# Fitting an antibody Fv to a DUF5405 domain-containing protein

The target, a DUF5405 domain-containing protein: MKIEIGNKYLLTADQFQYIVREKKLIKDGKNAGTETLALVGYYPKISQAIDALIHLDVRLADVQSLQAMAQHINRISLQCEKAFEDFAK

The starting Fv: VH: QVQLLESGAELARPGASVKLSCKASGYTYPFESIQWVRQRPGQGLEWIGAILIEDGDTRYSQKFKGKATLTADTSSSTASMQLSSLASEDSAVYYCARSEGVLGYWGQGTSVTVSS VL: DIQMTQSPSSLSASLGGKVTITCKANQDINDELAWYQHKPGKGPRLLIYYLKYHQSGISSRFSGSGSGRDYSFSISNLEPEDAATYYCLQYYGYQSTFGGGTKLEIK

Here is the predicted structure of the unmutated complex.
């Protein structure tokens, strides 16, 4: 399983569990322009992986009100839904 | 830097068993697995199997079912592989690797020699 | 088990040149493929995984591409240290499978 969620996240699975990773672009130095992955976590269930992804994305978004946070949670949740619909095609 | 501490080289007779160990230093994530790979002289890499240290759950290549047995000790972050009924075809370098969904960190290899 | 056919089995190239290695799976593996460098006396080294992503510290001279069953790996601007055997690994299935390997010599 390899599912791209928006332009920031990659959801994969190994033989045992689901893995969430954040996409990184190297901006400087002789390796500039390469893409790498930063590990976010391992999750036995896909729902736990999606929850962790949503919480991470909300935390990084630097939202300043409960209303803005709720709108951001809704946005990332829709991106996850679309990623799974695209994967199932 | 993550390191894998592997047990030393083994010399065995046909029909015997050996047990190789692999200890992960700097282990930081629950549910990481240790995977095992071998290379026979003049041959490519062969995937043997994987074990999740947390609960001992295993996966095996079909070729190595009955040959390899993987175990783990969660308290010491150590995985072990027992190779049974050794034959000359089992003479190889055996690697352990730490998996974060892909085999990103590898040991230097343990030589097993089966003398006839 | 998923079978991986890697070609060529050996390759010779000049410093500063470019080489391309291929792996073909016997079924779709959804880009779940990695490329490794292996030198005698050392453990294998992960270069690229999930098709195109670099392991930390791996040079932009290494690249991966492909889809479905057909995958390619390239090394540009060859350096003496690139002499090694290279392997693809699929990890789409419950059992992983290596390709047969490609020995690269630098002239």

The site spans target strands carrying T12, D14, R21, E35, L37 and Y42, along with loop residues including M1, K2, Q15 and F16. All structures and binding outcomes here come from computation rather than measurement.

Antibody residues are marked VH or VL and numbered sequentially along each chain; unmarked residues belong to the target. Each candidate is compared with its parent, the best design so far.

## VL G93->D and VL S96->L

Are these CDR-L3 substitutions expected to enhance or reduce affinity? They are expected to enhance it greatly, and both carry forward.

The starting Fv cannot be placed reliably on the target, whereas this candidate can. Yet VL L96 only grazes Q15 and VL D93 makes no lasting contact, so direct contacts do not explain the gain.

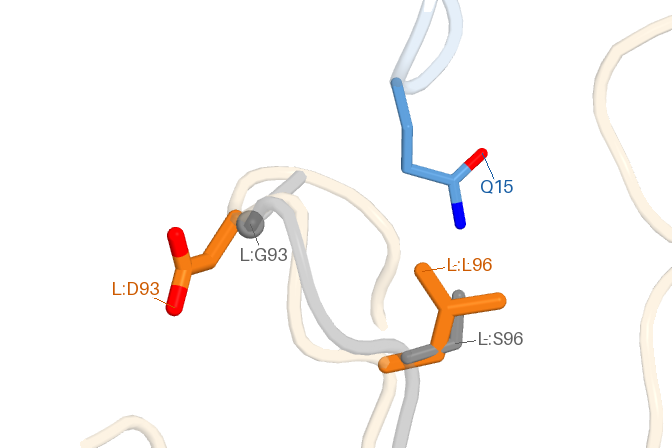
VL S96->L and VL G93->D with target Q15, showing old side chains in gray, new ones in orange and target residues in blue. These views use one predicted model apiece and draw its polar contacts as dashes; the text counts only contacts that most of the models share.

## VH R59->K, VH G101->M, VL Y50->V and VL K52->Q

Is this candidate predicted to improve on the parent? No, it is a step backward, and the parent stays.

In CDR-L2, VL V50 lacks the tyrosine's hydrogen bond to T12 and packing against R21, while VL Q52 trades a salt bridge with E35 for a hydrogen bond. These losses may outweigh new CDR-H3 packing by VH M101 against A38 and L39. VH K59 retains contact with Q15 and F16.

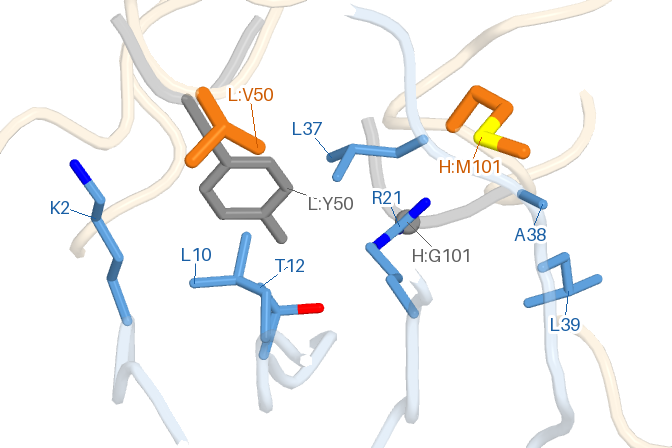
VL Y50->V and VH G101->M with target K2, T12, R21, A38 and L39.

## VH S33->V and VL Y91->F

Is this pair likely to strengthen binding? Yes, the prediction improves, and both substitutions are kept.

In CDR-H1, VH V33 rests against F16 as serine does, but its nonpolar branches plausibly suit the ring better. VL position 91, in CDR-L3, has no steady contact either way. Some neighboring contacts with Q17 and Y42 disappear, and neither substitution can be credited alone.

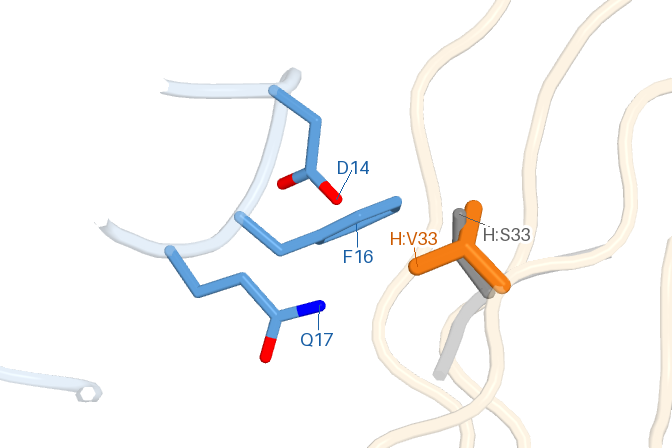
VH S33->V with target D14, F16 and Q17.

## VH P30->N, VH R59->N, VH G101->L and VL Y49->S

With these substitutions, would the complex be more or less stable? It is predicted to be about equally stable, so the parent remains.

In CDR-H2, VH N59 keeps packing against Q15 and F16 but loses arginine's hydrogen bond to the Q15 backbone. Framework VL S49 gives up most contact with L37, while VH N30 and VL-facing target residues gain little from one another, and VH L101 only brushes R21 and L37. New packing by VH F31 and VL Y50 may offset the losses.

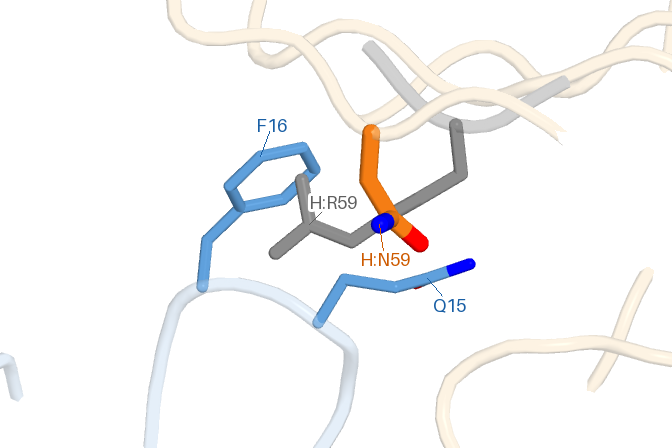
VH R59->N with target Q15 and F16.

## VH F31->L, VH V33->D and VL K52->L

Consider these substitutions together. Do they raise, lower or preserve predicted binding? They lower it and are dropped.

VH L31, in CDR-H1, loses a backbone hydrogen bond to Q17 and packing against Y42 and P44. VH D33 puts negative charge near D14, and VL L52 cannot form the salt bridge with E35. Each is a plausible cost.

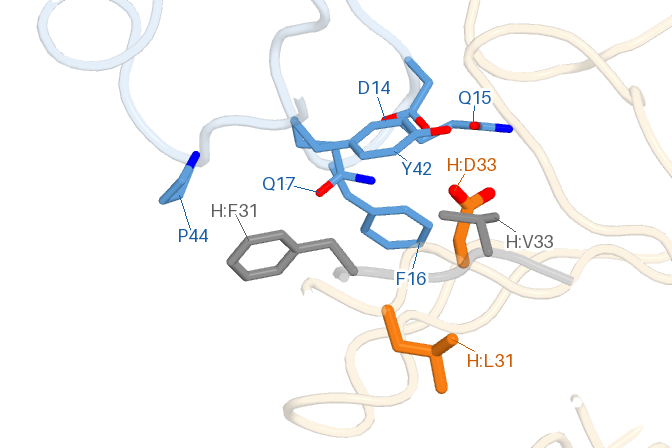
VH V33->D and VH F31->L with target D14, F16, Q17, Y42 and P44.

## VH F31->I, VH D57->Y, VH E100->F and VL Y50->K

Does this candidate hold the target more firmly than the parent? No, it is predicted to hold far less firmly and is set aside.

No dependable binding arrangement emerges, so the new contacts are unknown. In the parent, VH F31 meets Y42 and P44, VH D57 meets F16, the VH E100 backbone bonds to R21, and VL Y50 lies against K2 and T12. Removing those two rings and bringing lysine near K2 could both hurt.

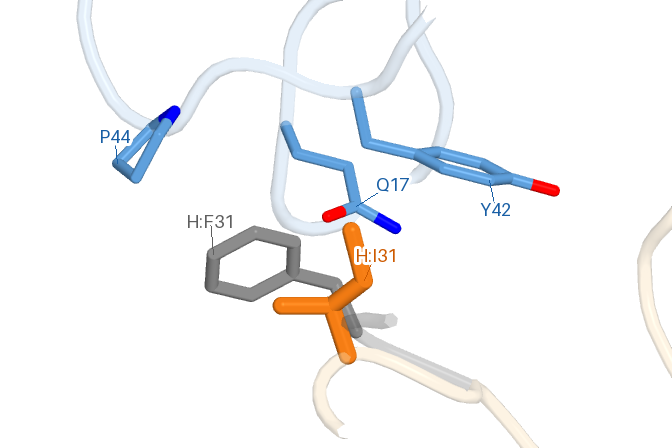
VH F31->I, overlaid on the parent's pose, with target Q17, Y42 and P44.

## VH G101->D and VL Y50->W

Should this pair be expected to enhance or reduce affinity? It is expected to reduce it sharply, and neither is kept.

The contacts look attractive: VH D101 gains a salt bridge with R21 and a hydrogen bond to T12, and VL W50 adds packing against M1 and L10. However, the aspartate also presses against acidic D14, VH E100 loses its backbone bond to R21, and VL D31 stops packing against K2. Burying charge and accommodating a larger ring may cost more than the new contacts return.

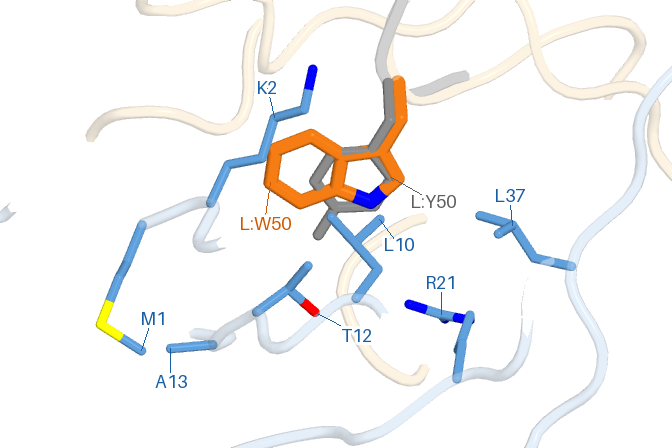
VL Y50->W with target M1, K2, L10 and T12.

## VH Y29->S and VL H54->L

Is this variant predicted to be an improvement? No, it falls behind, leaving the parent in place.

In CDR-H1, tyrosine lies against L39 and Y42, whereas the small VH S29 only skims Y42. In CDR-L2, VL L54 keeps the backbone pairing with E35 but loses contact with T34. Reduced packing may explain the decline, despite contacts gained elsewhere with N31 and D14.

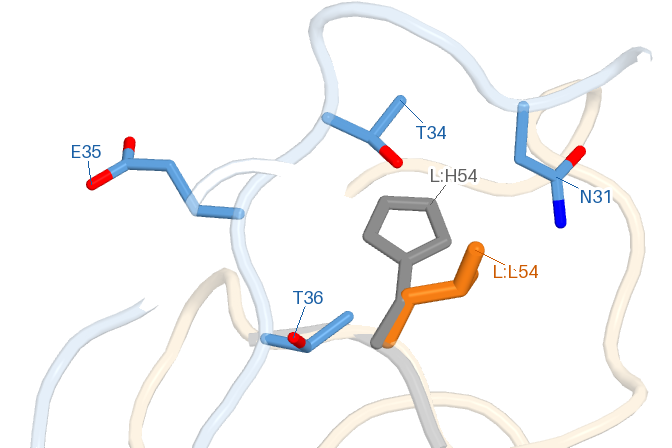
VL H54->L with target N31, T34, E35 and T36.

## VH Y29->H, VH L52->K and VL Y94->F

Are these substitutions likely to strengthen binding? Yes, computed binding improves, and this candidate becomes the parent.

In CDR-L3, VL F94 extends its contact from Q15 to include A13 and D14, perhaps because the ring settles closer without a hydroxyl. VH H29 keeps Y42 but releases L39. VH K52, in CDR-H2, still meets F16, presumably through its hydrocarbon stem. Their separate contributions are unresolved.

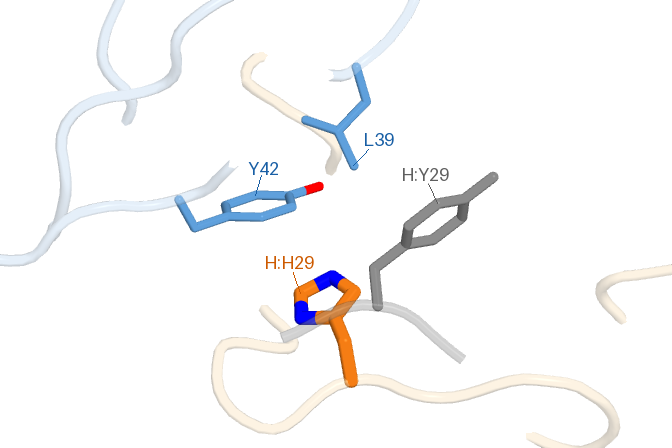
VH Y29->H with target L39 and Y42.

## VL Y50->V and VL H54->I

If both enter CDR-L2, is the complex more or less stable? It is modelled as much less stable, so the parent stands.

VL V50 keeps K2 but exchanges T12 for L10, and VL I54 touches T34 without the backbone pairing to E35. Both side chains branch near the backbone, which may disturb the loop's fit. New hydrogen bonds from VL Y49 to T12 and R21 apparently fail to compensate.

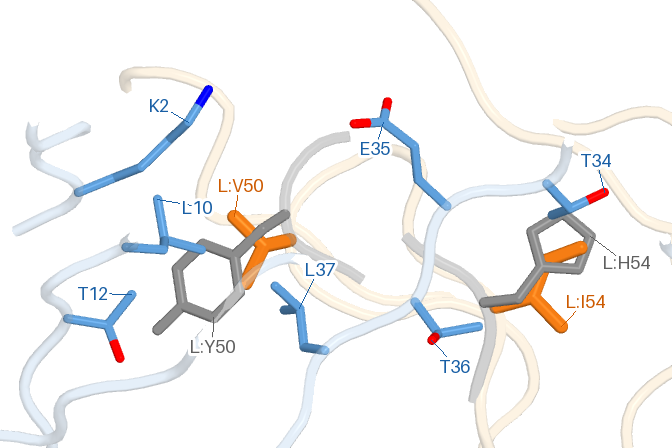
VL Y50->V and VL H54->I with target K2, L10, T12, T34 and E35.

## VH D57->W, VL L51->D, VL Y53->F and VL D93->L

Consider this set. Does it raise, lower or preserve binding? It lowers predicted binding and is not retained.

In CDR-L2, VL F53 keeps K23, E35 and L37 but loses T36, and elsewhere VL E32 stops packing against K2. Little comes in return: VH W57 meets F16 as aspartate does, VL L93 grazes I76, and VL D51 makes no steady contact. The lost packing may contribute, but no single cause stands out.

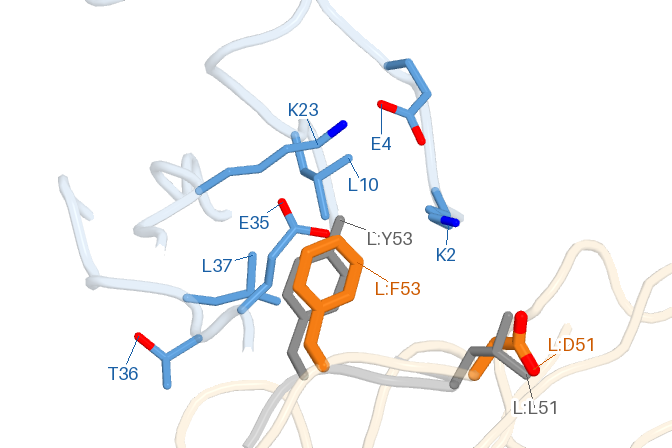
VL Y53->F and VL L51->D with target K2, K23, E35, T36 and L37.

## VH T58->R and VL D31->L

Does this pair leave the target bound more firmly? No, far less firmly in the prediction, and both are discarded.

In CDR-L1, VL L31 still lies against K2 but lacks aspartate's salt bridge to it. VH position 58, in CDR-H2, only brushes F16 before and after. The missing charge pair is the likelier cause, although it is not tested alone.

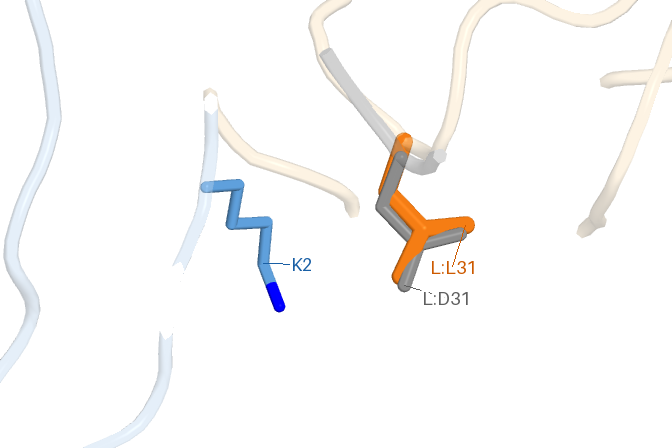
VL D31->L with target K2.

## VH E32->L, VH D55->N, VH S99->Q and VL L51->T

Is this combination expected to enhance or reduce affinity? It is expected to enhance it, and all four substitutions carry forward.

In CDR-H3, the longer VH Q99 packs against Y42, which serine scarcely reaches. The backbone hydrogen bond to R21 shifts from VH E100 to VH G101, and VL Y50 gains contact with R21. The other three positions have no steady target contact, though they could help indirectly through loop shape or reduced negative charge.

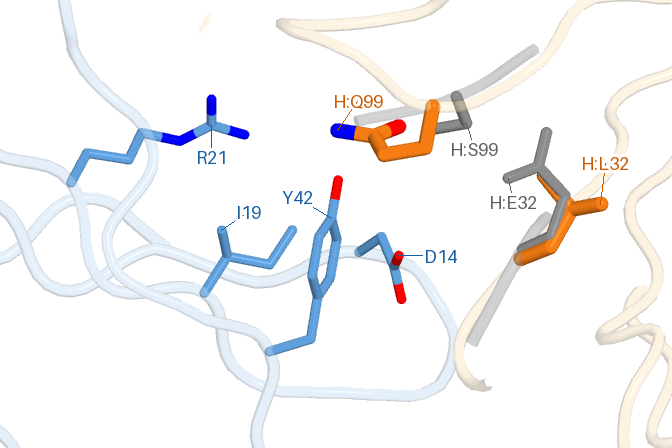
VH S99->Q and VH E32->L with target D14, I19, R21 and Y42.

## VH K52->I, VH Q99->H, VL F94->L and VL L96->S

Is this candidate predicted to outdo the parent? No, it is a large step backward and is dropped.

VH H99 leaves Y42 to hydrogen-bond with D14, VL L94 loses A13 and D14, and VL S96 no longer reaches Q15. VH I52 stays against F16. VH F31 and VH Q35 also lose their hydrogen bonds to Q17 and Q15, respectively, suggesting a wider disturbance that new bonds from VH E100 cannot offset.

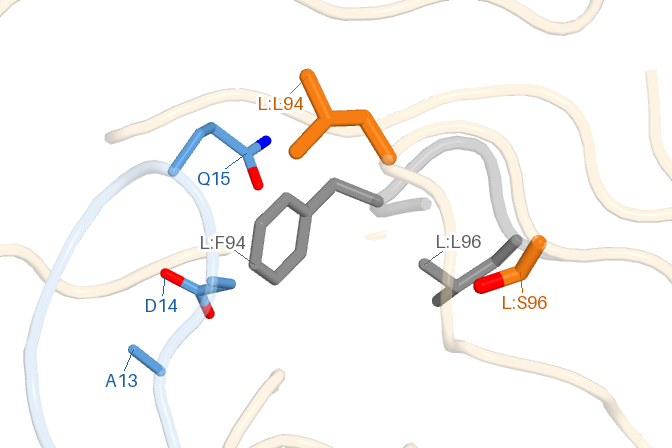
VL F94->L and VL L96->S with target A13, D14 and Q15.

## VH V33->T and VH K52->A

Is this pair likely to tighten binding? No, it is predicted to weaken it, and the parent is retained.

Both positions still touch F16, and VH T33 adds hydrogen bonds to D14 and Q17. Meanwhile, VH F31 loses its bond and packing with Q17. The new hydroxyl may merely displace an existing interaction, while alanine offers F16 less surface.

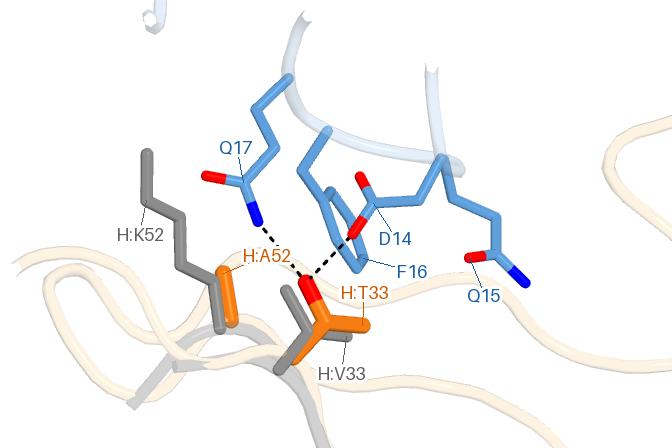
VH V33->T and VH K52->A, with the parent overlaid on the new pose, beside target D14, Q15, F16 and Q17.

## VH V33->T, VL D31->W, VL Y50->H and VL L96->G

Would these substitutions make the complex more or less stable? It is computed to be far less stable, and none is kept.

The candidate cannot be positioned reliably, so only the parent's contacts offer clues. The substitutions remove the charge that pairs with K2, shrink the ring against K2, T12 and R21, add polarity beside F16, and delete a side chain near Q15.

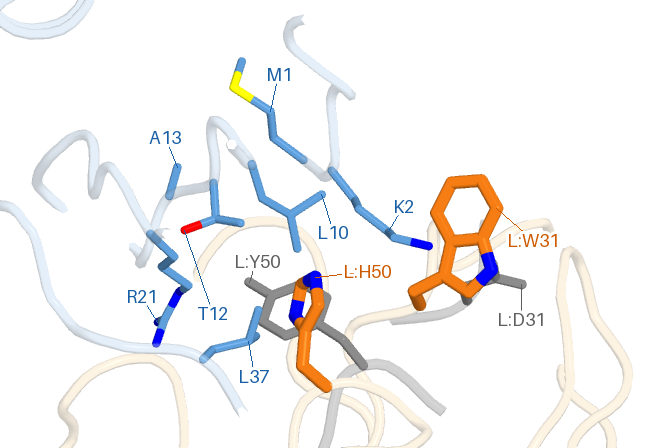
VL Y50->H and VL D31->W, overlaid on the parent's pose, with target M1, K2, T12 and R21.

## The resulting Fv

The best design is the candidate that adds VH E32->L, VH D55->N, VH S99->Q and VL L51->T. It inherits VH Y29->H, VH S33->V, VH L52->K, VL Y91->F, VL G93->D, VL Y94->F and VL S96->L. Its predicted binding is far better than the start's, with a confidently modelled interface.

Its sequence: VH: QVQLLESGAELARPGASVKLSCKASGYTHPFLVIQWVRQRPGQGLEWIGAIKIENGDTRYSQKFKGKATLTADTSSSTASMQLSSLASEDSAVYYCARQEGVLGYWGQGTSVTVSS VL: DIQMTQSPSSLSASLGGKVTITCKANQDINDELAWYQHKPGKGPRLLIYYTKYHQSGISSRFSGSGSGRDYSFSISNLEPEDAATYYCLQFYDFQLTFGGGTKLEIK

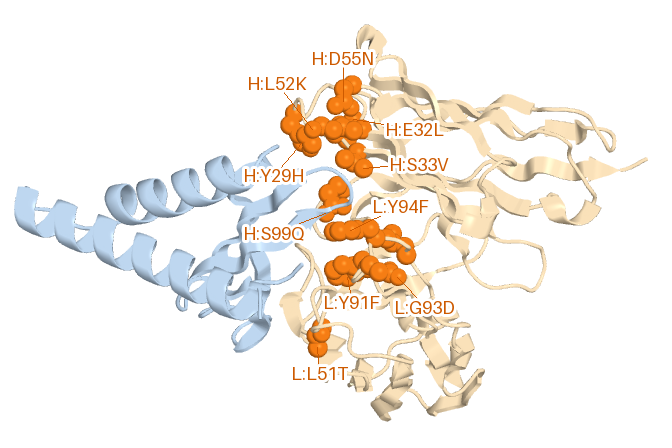
The final complex, with the target pale blue, the Fv pale orange and side chains that differ from the start as orange spheres.

## What this target wants from a binder

Because substitutions come in groups, preferences at single positions are inferences. On VL, the predictions favor complementary charges: acidic VL D31 against K2 and basic VL K52 against E35. They also favor rings, with VL Y50 against K2, T12 and R21, VL Y53 and VL H54 along the T34 to L37 strand, and VL F94 against A13 to Q15. Every candidate replacing VL Y50 fares worse, even with another ring. VL L96 accompanies better predictions despite minimal contact.

On VH, the predictions favor aromatic VH F31 against Y42 and P44, with its backbone bonded to Q17, nonpolar VH V33 against F16, and VH Q99 reaching Y42. No candidate replacing VH G101 improves on its parent.

The predictions argue against removing either salt bridge, placing acidic side chains beside D14, or sacrificing established packing and backbone bonds for additional polar contacts.